Side chains at the interface of a minibinder and a helical ER-motif domain

The surface this binder covers is a stretch of helices and a connecting loop, where methionine and leucine side chains lie among polar and charged ones. The target is a predicted alpha-helical domain with a conserved ER motif, from Negativicutes, and the binder is a helical protein of 65 residues. All structures and binding effects here are computed, and none is measured in a lab.

Target: MDSLSVSKLNRLYWLGRYYERLSTTLSYLWDWYDVMIDGEINYPDFCRKLSIDCCYKDDKDFMHNYVFDKNNPDSLRTVADAMLGNGMVLREIIGSRTLAYLELAVMGMKSAEESDSPTLPLQRVIDFIMAFRGSYDDMIDDENVRNIIKCAAGVERLSLYLRLGWHLDSVKSEIGKLMKRMNRTSLQPSHASLQVLLSAQNPETPEERKKLLDAAENLFVV

Starting binder: MDEEEFRLADRLLEIINRLRNSDLSREEKSKIMARVVKAIDEGGSAEEVFELYERLMRRYERENQ

Binder helix 1 runs along target residues M182 to S199, while helix 2 reaches target E143, K172, M179 and K180. Mutations are always in the binder. Each step is compared with the working design, the best one so far.

Step 1, R20Q, is predicted to weaken binding. R20, in helix 1, rests against target M1 and N183 and hydrogen bonds to the loop backbone at T185 and L187. Glutamine is shorter and uncharged, so it may serve that loop less well, but the variant has no reliable placement to check this against.

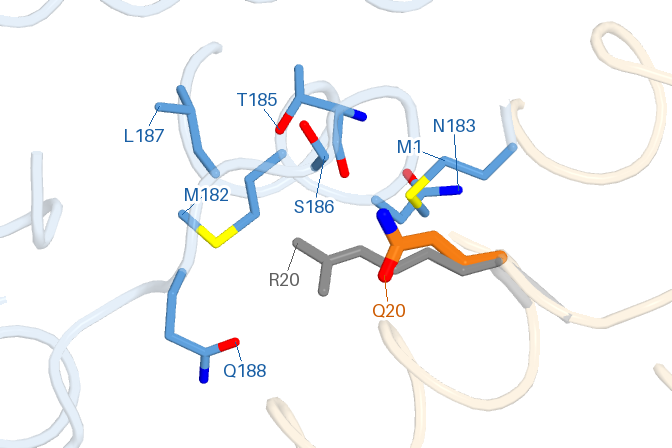
R20Q overlaid on the earlier pose near target N183, T185 and L187, with the old side chain gray, the new one orange and target residues blue. Only one of the repeated predictions is pictured each time, with dashes for its possible hydrogen bonds; the description keeps to bonds found in a majority of the models.

Step 2 combines R20K and R26N, and computed binding goes down. Lysine keeps the charge at 20 but lacks arginine's broad hydrogen-bonding head, and asparagine cannot replace the salt bridge from R26, in helix 2, to target E143. The pose is again uncertain, and either mutation could be responsible.

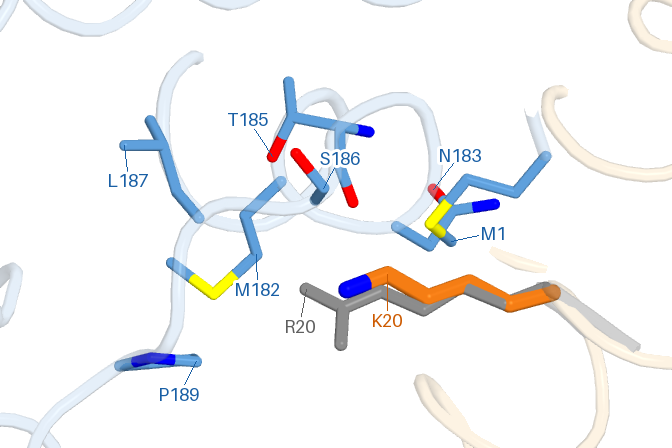
R20K overlaid on the earlier pose, near target M182, N183, T185 and L187.

In step 3, A9Q is expected to hurt. A9 in helix 1 nestles against target H191, L194 and Q195. Glutamine probably needs more room than this spot offers, though no trustworthy pose emerges.

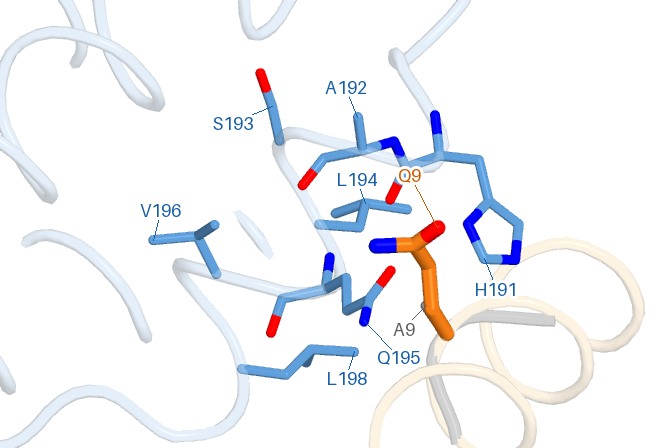
A9Q overlaid on the earlier pose, near target H191, L194 and Q195.

Step 4, F6S, is predicted to bind better. The helix 1 phenylalanine lies against target H191 and Q195, and serine gives up that packing while keeping the backbone hydrogen bond to H191. Binder D10 now bonds to H191 through its side chain instead of its backbone, L12 touches target L194, and R20 gains a bond to the M182 backbone. Removing the ring may let the helix settle more comfortably. F6S joins the working design.

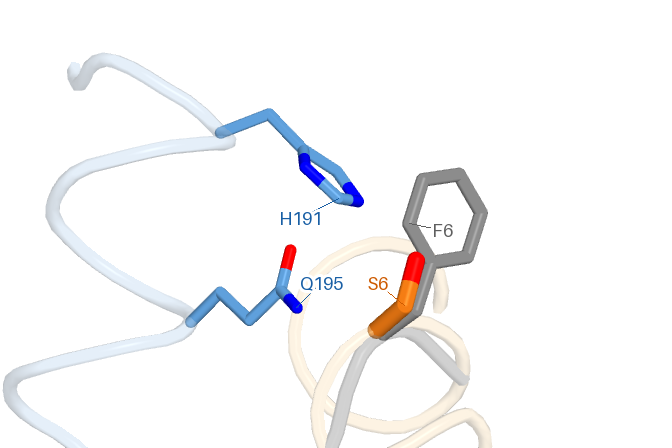
F6S beside target H191 and Q195.

With A34F in step 5, computed binding drops. A34 in helix 2 has no consistent partner, whereas phenylalanine leans on target K180. Binder L12 loses its contact with target L194, so the ring may shift the binder slightly.

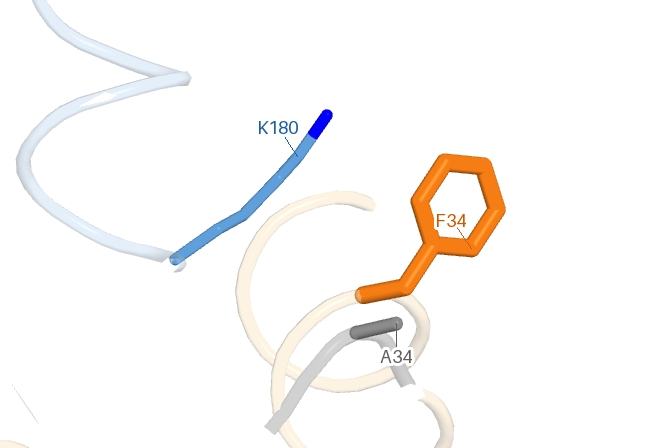
A34F beside target K180.

Step 6, I40L, is predicted to bind worse. Both side chains reach from helix 2 to target L198, but the bond from binder R20 to the target M182 backbone disappears. The difference in branching may affect how the helices sit, though the local contacts offer no explanation.

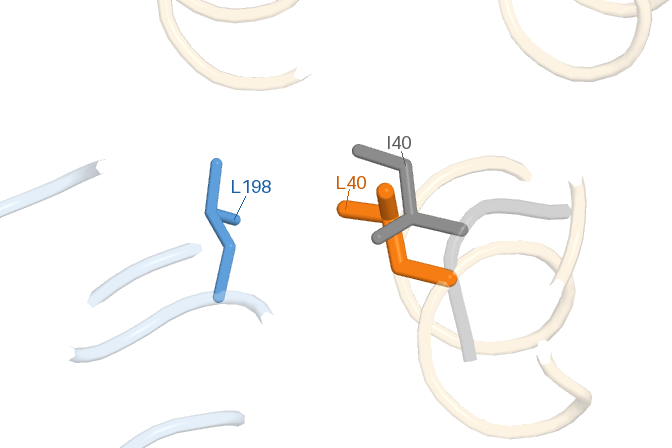
I40L beside target L198.

Step 7 tries S6Y, which is expected to hurt. Tyrosine restores the packing on target H191 and Q195, but binder D10 reverts to its backbone bond and R20 loses target M182. This largely reverses step 4, suggesting that a ring here costs more elsewhere than it gains locally.

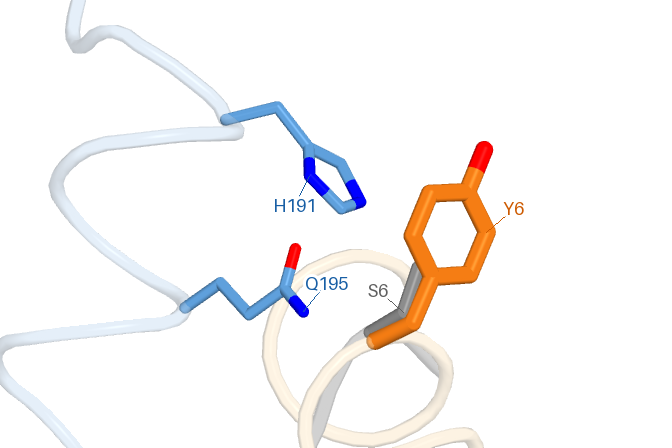
S6Y beside target H191 and Q195.

Step 8 pairs E5Q with I40F and is predicted to bind far worse. In helix 1, residue 5 loses its hydrogen bond to target S199 and simply lies against Q195 and S199. F40 still touches target L198, perhaps with too much bulk, but the two effects cannot be separated.

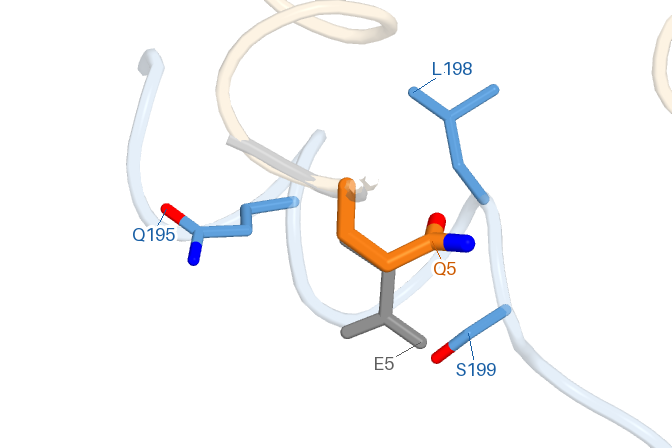
E5Q near target Q195, L198 and S199.

For S6L, step 9, computed binding falls sharply. Serine's backbone bond to target H191 can no longer be assessed because the binder has no dependable pose. With phenylalanine, tyrosine and leucine all behind serine, this position seems to prefer a small side chain.

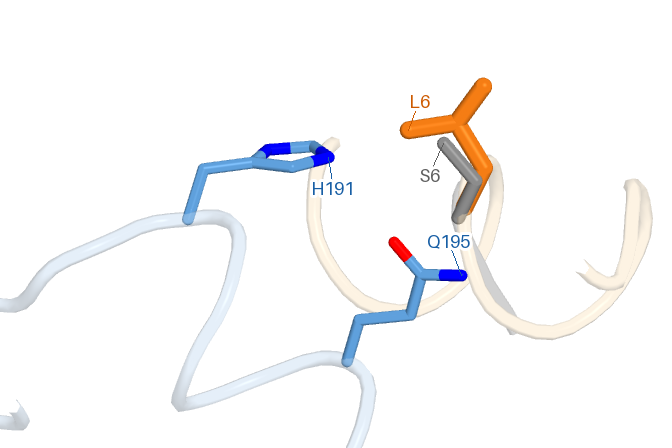
S6L near target H191 and Q195.

Step 10, D41Q, is predicted to strengthen binding greatly. In the working design, D41 of helix 2 forms a salt bridge with target K172. Glutamine instead packs against that lysine and hydrogen bonds to its backbone, while the binder's own backbone also bonds to K172. Binder V37 gains contact with target G176, and E5 stops packing on S199. An exposed salt bridge competes with water, so a close fit by the longer, neutral amide may be worth more. D41Q is carried forward.

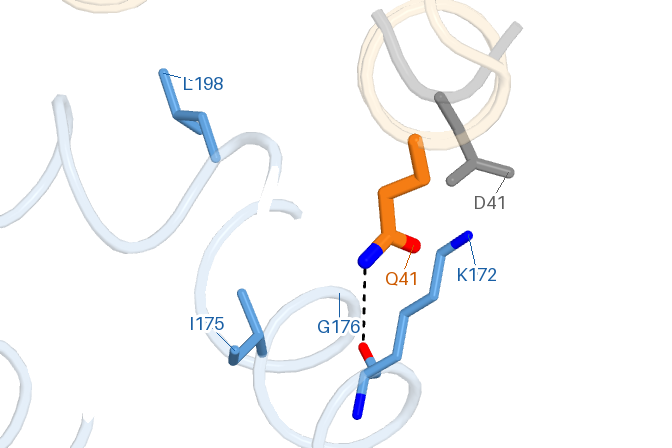
D41Q near target K172, I175, G176 and L198.

Step 11, E5D with A34K, leaves computed binding about the same. Aspartate keeps the hydrogen bond to target S199 and adds contact with Q195, while lysine, like alanine, only grazes target K180. Neither is kept.

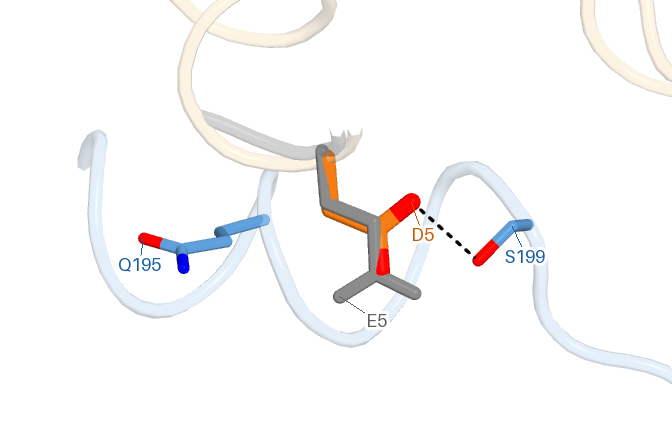
E5D beside target Q195 and S199.

In step 12, R20Q together with A34D is predicted to weaken binding. R20 bonds to the target backbone at M182, T185 and L187, whereas glutamine bonds at N183 and T185. D34 hardly meets target K180, despite the opposite charges. The altered loop bonding is a plausible cause given step 1, though A34D may contribute.

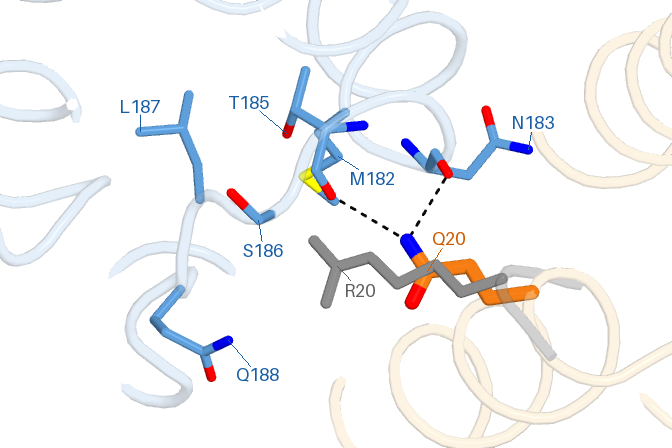
R20Q near target M182, N183, T185 and L187.

Step 13 brings E5T and R26D, and the pair is expected to hurt badly. Threonine loses the hydrogen bond to target S199. At 26, the salt bridge to target E143 gives way to two acids side by side. That repulsion looks costly, even with arginine's like-charge approach to target R146 gone, but it is not tested alone.

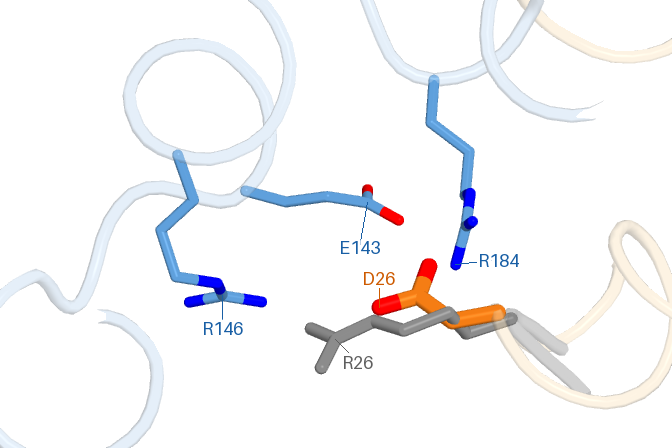
R26D near target E143, R146 and R184.

K29R, step 14, makes no clear difference to predicted binding. The helix 2 lysine only brushes target N183, while arginine forms a salt bridge with E143. Binder R26 already pairs with that glutamate, which may be why another partner adds little. K29 stays.

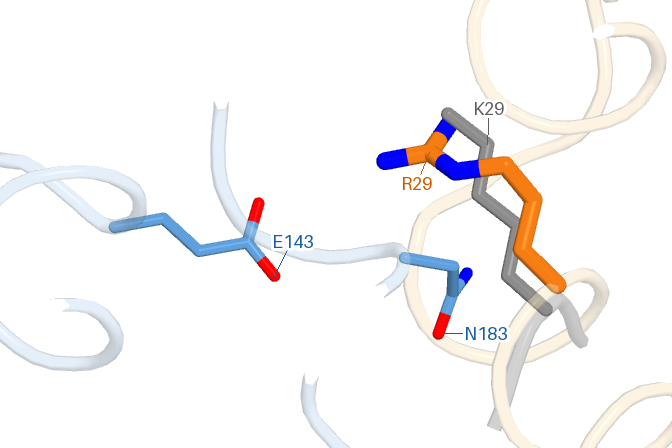
K29R near target E143 and N183.

Step 15, Q41L, is predicted to bind worse. Leucine keeps the packing on target K172 and the bond from the binder's backbone, and binder E5 regains packing on target S199. Leucine cannot bond to the K172 backbone, however, which suggests that glutamine's amide matters as well as its size.

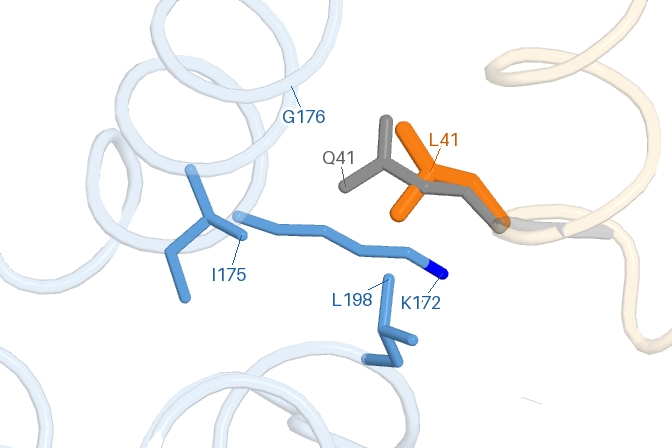
Q41L near target K172, I175, G176 and L198.

After D10S in step 16, computed binding is essentially unchanged. Serine hydrogen bonds from helix 1 to target H191 as aspartate does, so the charge seems unnecessary. The working design retains D10.

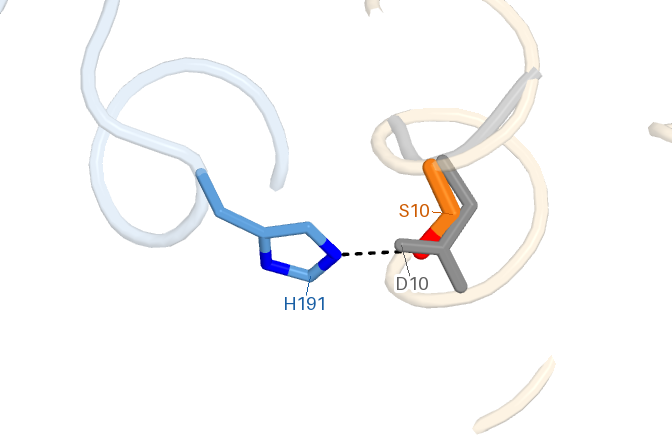
D10S beside target H191.

Step 17, E5A with L12F, is expected to help. Alanine trades the hydrogen bond to target S199 for contact with Q195. In helix 1, L12 touches target M179, L194 and L198, and phenylalanine keeps these while also reaching M182. Fuller coverage of this hydrophobic patch is a likely reason, although neither mutation is tested alone. Both are kept.

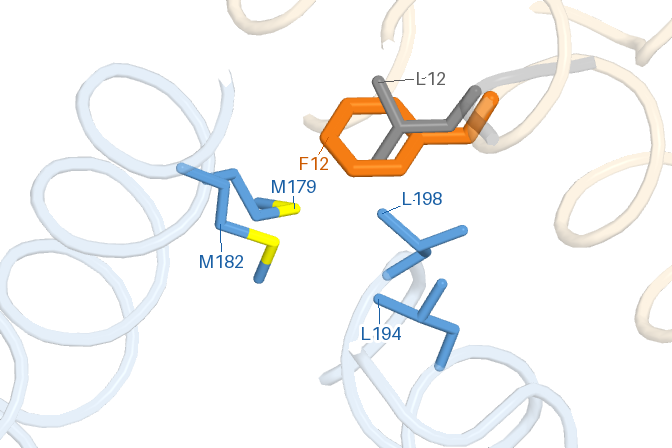
L12F among target M179, M182, L194 and L198.

The best design overall carries E5A, F6S, L12F and D41Q. It is predicted to bind far better than the starting binder, with a confidently modelled interface.

Final binder: MDEEASRLADRFLEIINRLRNSDLSREEKSKIMARVVKAIQEGGSAEEVFELYERLMRRYERENQ

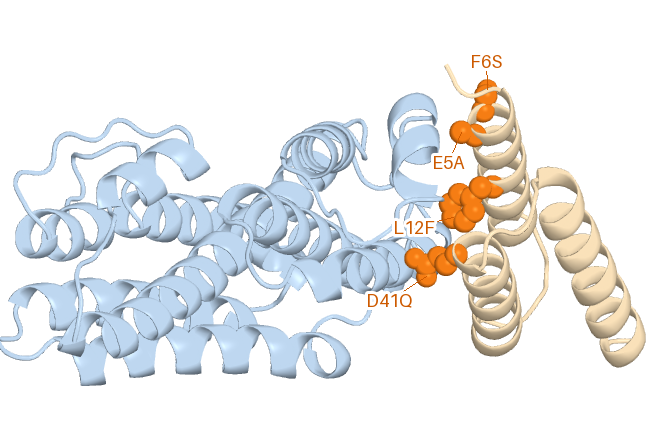
The final complex, with the target pale blue, the binder pale orange and side chains that differ from the start as orange spheres.

The predictions favor a hydrophobic center, with binder F12, L13, I16, V37 and I40 covering target M179, M182, L194 and L198. Position 40 does better with isoleucine than with leucine. Near target H191 and Q195, they favor small residues at binder positions 6 and 9, tolerate alanine at 5 alongside F12, and accept either aspartate or serine as the hydrogen-bonding partner at 10.

Around that center, they favor arginine at binder position 20 for the target loop backbone and glutamine at 41 for target K172. Arginine at 26, facing target E143, also looks worth keeping, although it is only changed in pairs. The predictions argue against bulk at 6 and 9, a ring at 34 and probably an acid at 26, and they show no clear gain from an extra salt bridge at 29.